Biochemist: The target is a VapC family toxin from a type II toxin-antitoxin system.

Target sequence: MYLIDTNVWLERLLDQERSEEVGTFLNTIPSNQLFITDFAFHSIALILTRLNQPDGLRKFIQDIFTQGAVSLLHSNPSNIEPILKIIQNFELDFDDAYQYALAEHHNLILVSFDHHFDRTTRGKKTPAQVVESLEPDDTPPEAKTEEPPSPADN

Starting binder: QFNILDSPEDREKFRKAFEKAFDAVKDFADEHIEEFEEDEDETEEDTVSELESFGFSESESKELVSKYGTRAKKALEKAFKDKDFNKKFKSLDN

Backbone model:
Amino acid sequence: MYLIDTNVWLERLLDQERSEEVGTFLNTIPSNQLFITDFAFHSIALILTRLNQPDGLRKFIQDIFTQGAVSLLHSNPSNIEPILKIIQNFELDFDDAYQYALAEHHNLILVSFDHHFDRTTRGKKTPAQVVESLEPDDTPPEAKTEEPPSPADN
Amino acid sequence: QFNILDSPEDREKFRKAFEKAFDAVKDFADEHIEEFEEDEDETEEDTVSELESFGFSESESKELVSKYGTRAKKALEKAFKDKDFNKKFKSLDN
Repeated sequence: MYLIDTNVWLERLLDQERSEEVGTFLNTIPSNQLFITDFAFHSIALILTRLNQPDGLRKFIQDIFTQGAVSLLHSNPSNIEPILKIIQNFELDFDDAYQYALAEHHNLILVSFDHHFDRTTRGKKTPAQVVESLEPDDTPPEAKTEEPPSPADN
Repeated sequence: QFNILDSPEDREKFRKAFEKAFDAVKDFADEHIEEFEEDEDETEEDTVSELESFGFSESESKELVSKYGTRAKKALEKAFKDKDFNKKFKSLDN
């Protein structure tokens, strides 16, 4: 199950350079395995309304919540201590720590393009990395000299 | 499967609206950059990350930081709070 960071939603929604990577991911994973934080949703809503696209926001809500099964997560203020520890331990800003804390609490894979998560113990995956990990015929064809653990596949 | 997230037409519409926003933010920054001071406590990496949270792509955010340094964040924040800028921005979206 996957918590999708704001930048991944926006990459697809705003048709940015990696939009097809995100589109493949979103079409590969059932929407009932996808999660979004209230912070990420608020950011998307703010952007779409600033762009004078309220109908786009209505359609996005219909797409992911009404017709889709994406789950909305939030953190209560009483849960501030885990967030503060994450800031201290990994030197994340509050916004990143908020996303990370919710992923940790719900045991979700954080899907993001933000390299700041790479210094954390859970890390993150890109949408492409998730899709690649689900492909059945390839452990990475790395140039490493280490032997594959299951040579019997062939 | 999503309707709007899978609609090339809807995404292209949002991309074009955002490209106007990106151009408008650059114009605002060019006009006002001398009003902003660099924040030596903030890294360029942090500035790029914050710009991405406003909806800019990685390449757009790096371009802004390359041109304006850490001032890029201040210019963007001022632009989106500026009533005159927001009026002009909405008029660009006829």

Structural biologist: All the structures here are computer models, and every effect on binding is predicted from them rather than measured.

Biochemist: How does D6P/F54V/S57K fare?

Structural biologist: Binder Asp6 forms a salt bridge with target Arg12 and a hydrogen bond with Asn27. Phe54 grazes target Ile47 and Arg50, and Ser57 rests against target Gln16. The mutant comes out behind in the prediction, with no reliable placement on the target, so no single substitution can be blamed.

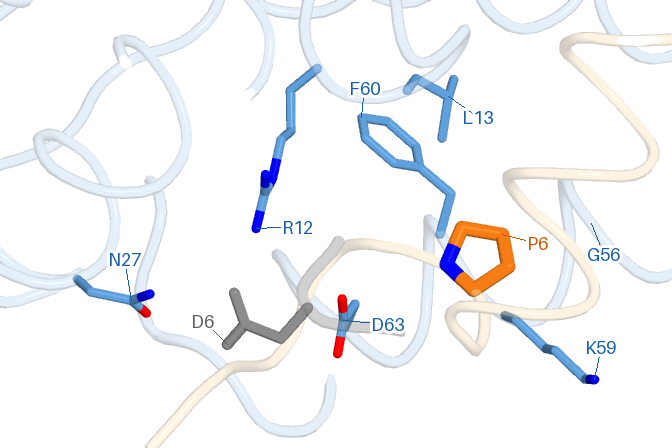
D6P overlaid on the earlier pose near target Arg12 and Asn27, with the old side chain gray, the new one orange and target residues blue. Here and below, any dashes link polar atoms that lie close in one sampled model; a bond that most other predictions lack is treated as absent in the text.

Biochemist: And D6S/F54P?

Structural biologist: This replaces the same salt-bridging aspartate and lightly engaged phenylalanine, and is predicted to be tolerated. Ser6 only brushes target Arg12, Pro54 skims target Leu10 and Ile47, and binder Asn3 loses its hydrogen bond to target Gln67. The Asp6 salt bridge seems dispensable, but without a gain, the starting binder remains the current lead.

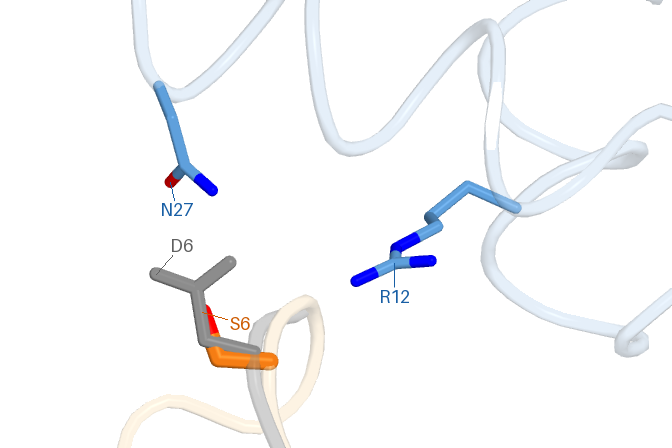
D6S beside target Arg12 and Asn27.

Biochemist: What about R15E/S49A/F80N?

Structural biologist: Arg15 lies against target Leu14 and Asp15, Ser49 just reaches target Asp114 and His116, and Phe80 leans on target Arg50. The combination is predicted to be damaging, and its binding mode is uncertain. Glutamate might repel target Asp15, although that substitution isn't isolated.

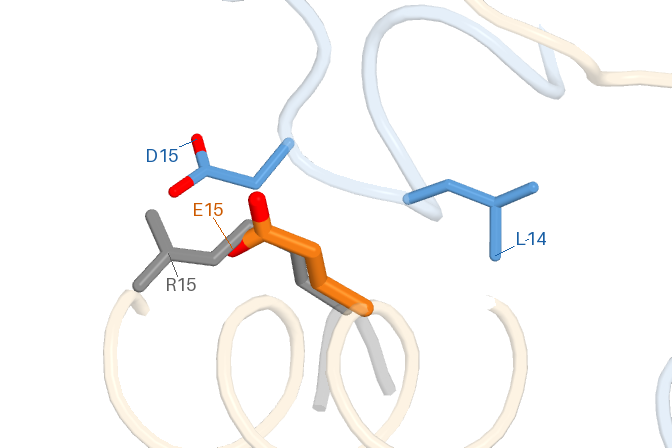
R15E beside target Leu14 and Asp15.

Biochemist: What happens with N3G/A17Y/F56Q?

Structural biologist: Asn3 hydrogen-bonds to target Gln67 and, through its backbone, to Asp63. Ala17 meets target Leu51, while Phe56 grazes target Gln16. This mutant falls behind in the prediction, and there is no trustworthy arrangement of the complex to explain why.

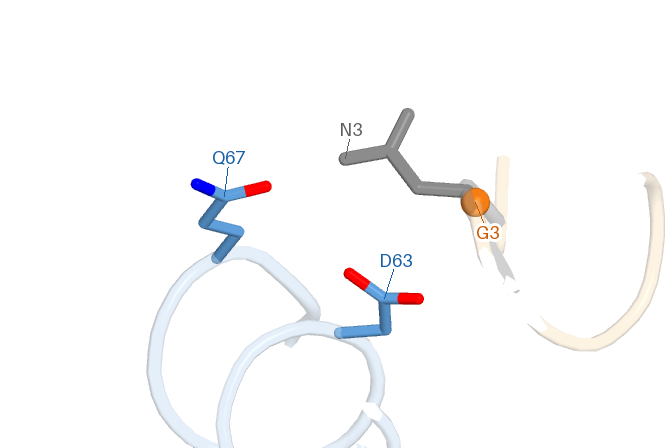
N3G near target Asp63 and Gln67.

Biochemist: And R15Y alone?

Structural biologist: That removes the first-helix arginine lying against target Leu14 and Asp15, and is predicted to be damaging. The tyrosine's contacts can't be assigned with confidence. A flexible, positive side chain plausibly suits the target's aspartate better than a bulky neutral ring.

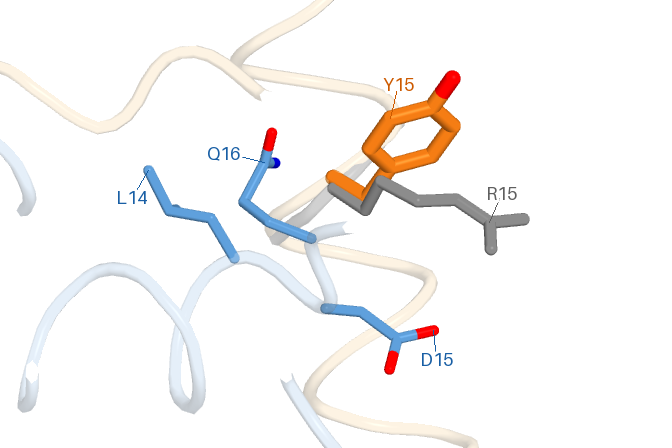
R15Y with target Leu14, Asp15 and Gln16.

Biochemist: How about Q1G/S49D?

Structural biologist: Gln1 makes glancing contact with target Leu26 and Asn27, as Ser49 does with target Asp114 and His116. The prediction comes out level. Gly1 still brushes target Asn27. Asp49 contacts target Asp114 and hydrogen-bonds to the backbone of target His115, so repulsion between the aspartates may offset the new bond.

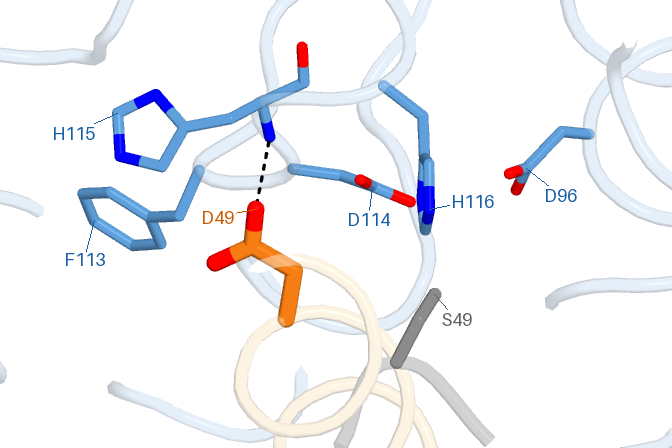
S49D near target Asp114, His115 and His116.

Biochemist: What does N3E do?

Structural biologist: Asn3, in the binder's opening loop, bonds to target Asp63 and Gln67. Glutamate is predicted to be tolerated. It gives up the Gln67 bond and brings a like charge near Asp63, but keeps the backbone hydrogen bond, which may be the more important interaction.

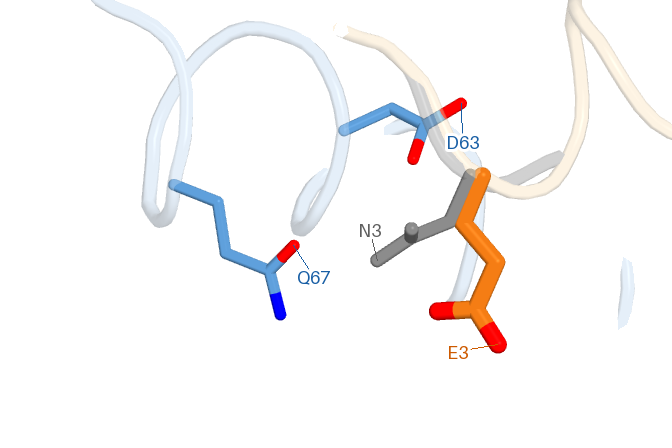
N3E beside target Asp63 and Gln67.

Biochemist: And A17M/E45Q/D46K?

Structural biologist: Ala17 touches target Leu51, Glu45 has no lasting partner, and Asp46 skims target His116. The predicted result is essentially unchanged. Met17 settles against target Gln53, while Gln45 and Lys46 only graze target His116 and Asp93, respectively. Those two second-helix positions look peripheral.

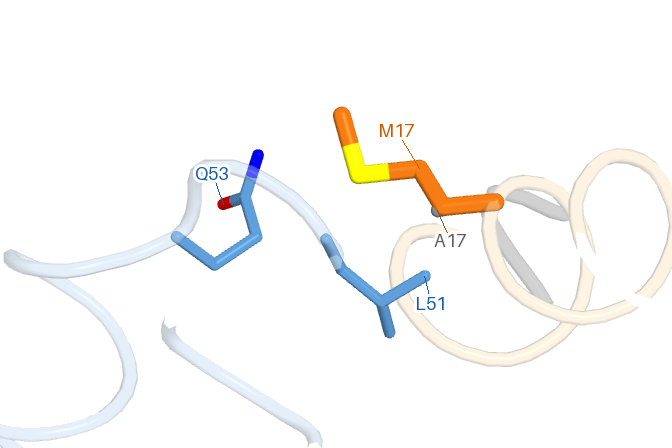
A17M with target Leu51 and Gln53.

Biochemist: Where does F2L/K13E/R15K land?

Structural biologist: Phe2 nestles among target Leu26, Ser31, Asp63 and Ile64. Lys13 meets target Gln53, and Arg15 target Leu14 and Asp15. The mutant is about even in the prediction. Leu2 contacts target Trp9, Ser31 and Ile64, Glu13 and Lys15 keep only faint contacts, and binder Leu5 loses target Phe60 and its backbone bond to Asp63. Retaining hydrophobicity at position 2 and positive charge at 15 may cushion those losses.

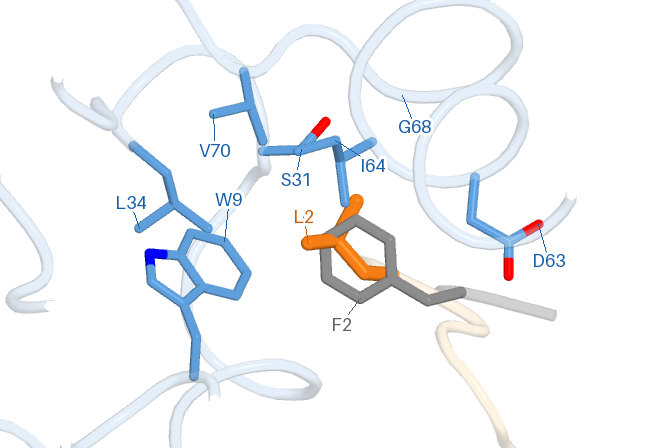
F2L among target Trp9, Ser31, Asp63 and Ile64.

Biochemist: What about F18I?

Structural biologist: Phe18, on the first helix, sits against target Leu14 and Leu51. Isoleucine comes out ahead in the prediction, and this mutant becomes the current lead. It touches the same two leucines, so the contacts alone don't explain the gain. Perhaps a smaller, branched side chain fits them more comfortably.

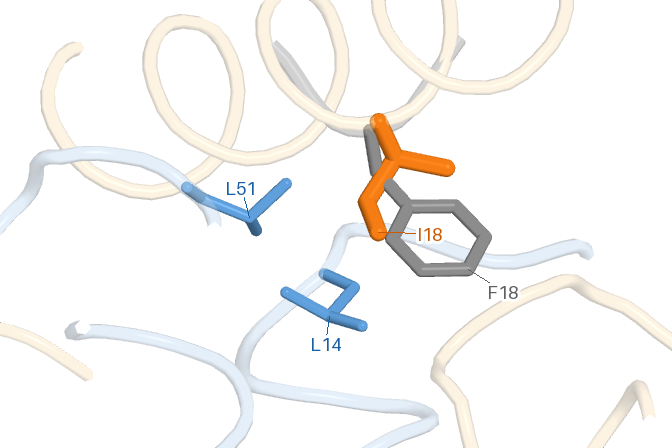
F18I with target Leu14 and Leu51.

Biochemist: And F56Q by itself, on that background?

Structural biologist: Phe56, in the loop after the second helix, hardly reaches target Gln16. The substitution is predicted to be severely damaging. Glutamine keeps that faint contact. Elsewhere, binder Phe2 loses target Val70, while other contacts appear, including a salt bridge from Arg15 to target Asp15. None of this accounts for such a drop; the ring may instead support the binder's own fold.

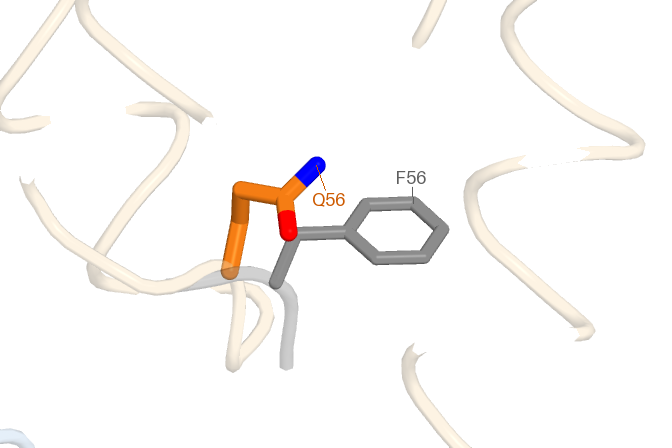
F56Q, with no target residue close enough to draw.

Biochemist: How does A29L compare?

Structural biologist: Ala29 is on the first helix, without a steady target contact. Leucine is predicted to be neutral. It finds no partner either, presumably because the position lies outside the interface.

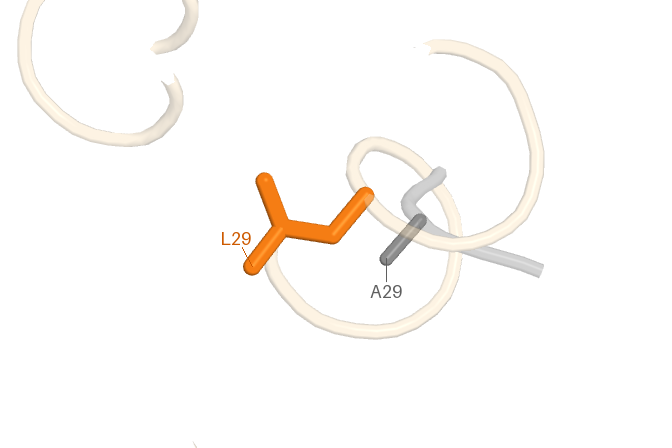
A29L, with no target residue within drawing range.

Biochemist: What comes of A21Y/D93N?

Structural biologist: In the current lead, Ala21 on the first helix and Asp93 on the fifth both just reach target Leu51, and the aspartate also skims target Asn52. The pair comes out far ahead in the prediction and is carried forward. Tyr21 presses against target Leu51, while Asn93 hydrogen-bonds to that leucine's backbone and rests on target Asn52. Binder Ile18 loses target Leu14. Holding Leu51 by both side chain and backbone probably helps, though the credit can't be divided.

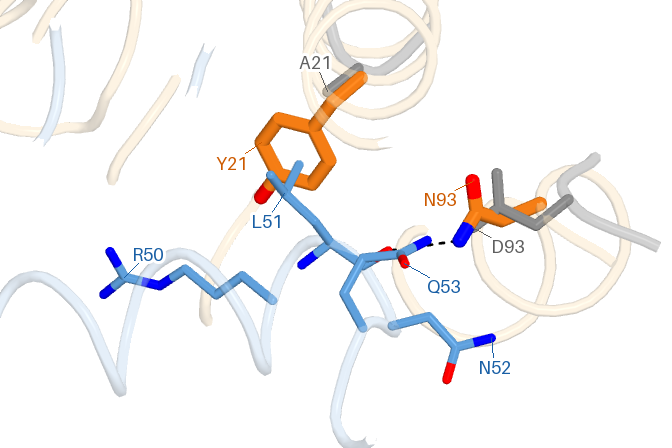
A21Y/D93N around target Arg50, Leu51, Asn52 and Gln53.

Biochemist: And F2L/N3E/F80L?

Structural biologist: Phe2 now contacts target Leu26, Ser31, Leu34, Asp63, Ile64 and Val70. Asn3 bonds to target Asp63 and Gln67, and Phe80 leans on target Arg50. The mutant comes out behind in the prediction. Leu2 retains only Ser31, Glu3 loses the hydrogen bonds, and Leu80 still meets Arg50. F2L and N3E are each tolerated in earlier mutants, so together they may loosen the opening loop, but F80L or the changed background could also matter.

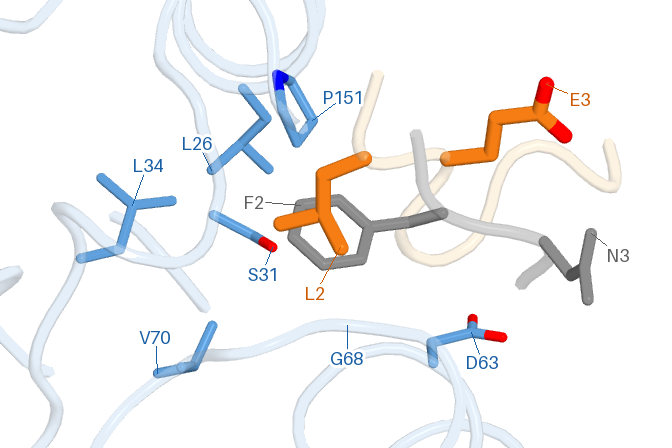
F2L/N3E near target Leu26, Ser31, Leu34, Asp63 and Val70.

Biochemist: What about D10I/R11Q/F80I?

Structural biologist: Asp10 forms a salt bridge with target Lys59. Arg11 pairs with target Asp15 and Glu20, despite lying near target Arg12, and Phe80 touches target Arg50. The set is predicted to be damaging. Ile10 has no steady partner, Gln11 contacts target Arg12 and Asp15 without salt bridges, and Ile80 keeps Arg50. Lost charge pairing is a likely cause, although every mutant replacing Phe80 also trails.

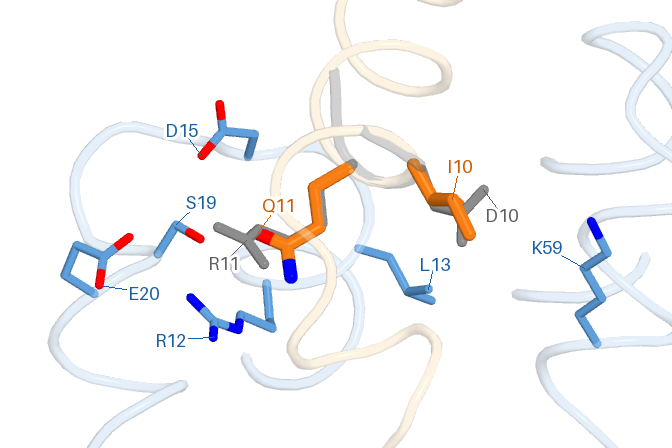
D10I/R11Q with target Arg12, Asp15, Glu20 and Lys59.

Biochemist: How does E12K/F14L/F89I do?

Structural biologist: Glu12 has no consistent target contact, Phe14 lies on target Leu13, Gln53 and Gly56, and Phe89 on target Leu51. The mutant is predicted to be advantageous and becomes the current lead. Binder Leu14 contacts target Leu13, Leu14, Leu48 and Gln53, Ile89 keeps Leu51, and Lys12 stays unengaged. Binder Ile4 gains target Leu13 and Phe60, though Phe2 loses target Leu34 and Val70. Leucine may nest better in this leucine-rich patch, but its effect isn't isolated.

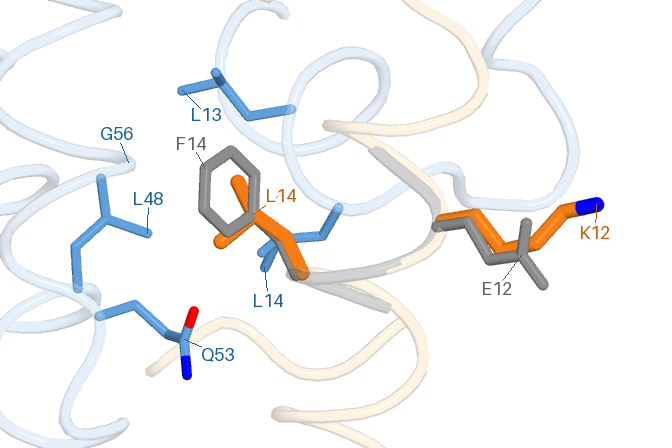
E12K/F14L with target Leu13, Leu14, Leu48, Gln53 and Gly56.

Biochemist: And I89E/K90E?

Structural biologist: On the fifth helix, Ile89 covers target Leu51 and Lys90 brushes target Asn52. This mutant comes out far behind in the prediction. Glu89 leaves Leu51 and merely grazes target Arg50, while Glu90 still skims Asn52. Binder Asn94 gains a hydrogen bond to Asn52, but Asn93 loses its bond to the Leu51 backbone. Placing charge beside a hydrophobic contact probably disrupts this region, though either substitution could contribute.

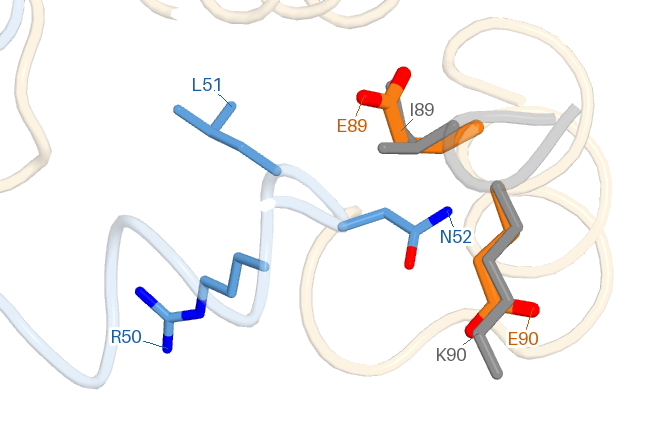
I89E/K90E near target Arg50, Leu51 and Asn52.

Biochemist: Which design is best overall?

Structural biologist: The one carrying E12K/F14L/F18I/A21Y/F89I/D93N. It comes out far ahead of the starting binder in the prediction, with a confidently modelled interface.

Its sequence: QFNILDSPEDRKKLRKAIEKYFDAVKDFADEHIEEFEEDEDETEEDTVSELESFGFSESESKELVSKYGTRAKKALEKAFKDKDFNKKIKSLNN

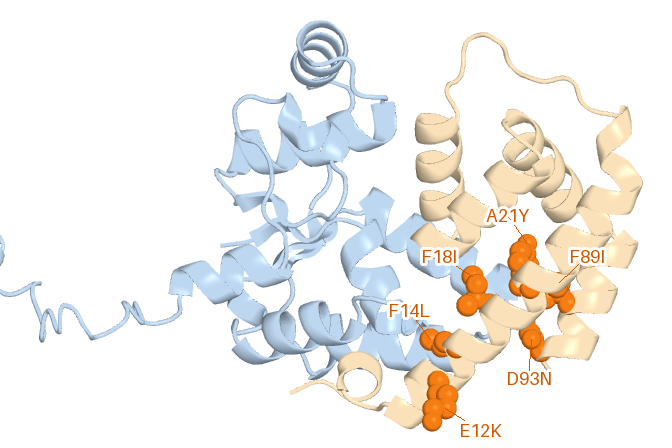
The whole final complex, with the target pale blue, the binder pale orange and side chains that differ from the start as orange spheres.

Biochemist: So what does this target want from a binder?

Structural biologist: The predictions favor hydrophobic cover for target Leu13, Leu14, Leu48 and Leu51. The best design uses aliphatic side chains at binder positions 14, 18 and 89, tyrosine at 21, and a neutral asparagine at 93 to hydrogen-bond to the target's backbone. Of these choices, only isoleucine at 18 is shown to help on its own.

They also favor an opening loop with hydrophobic Phe2, Ile4 and Leu5, held by backbone hydrogen bonds to target Asp63 and Arg12. Complementary charges sit alongside: an acid at binder position 10 for target Lys59, and positive side chains at 11 and 15 near target Asp15.

The predictions argue against acids at binder positions 89 and 90 together, tyrosine at 15, and glutamine in place of Phe56, however little that ring touches the target. On less direct evidence, they favor keeping Phe80 against target Arg50, preserving the salt bridges at 10 and 11, and not changing Phe2 and Asn3 at once.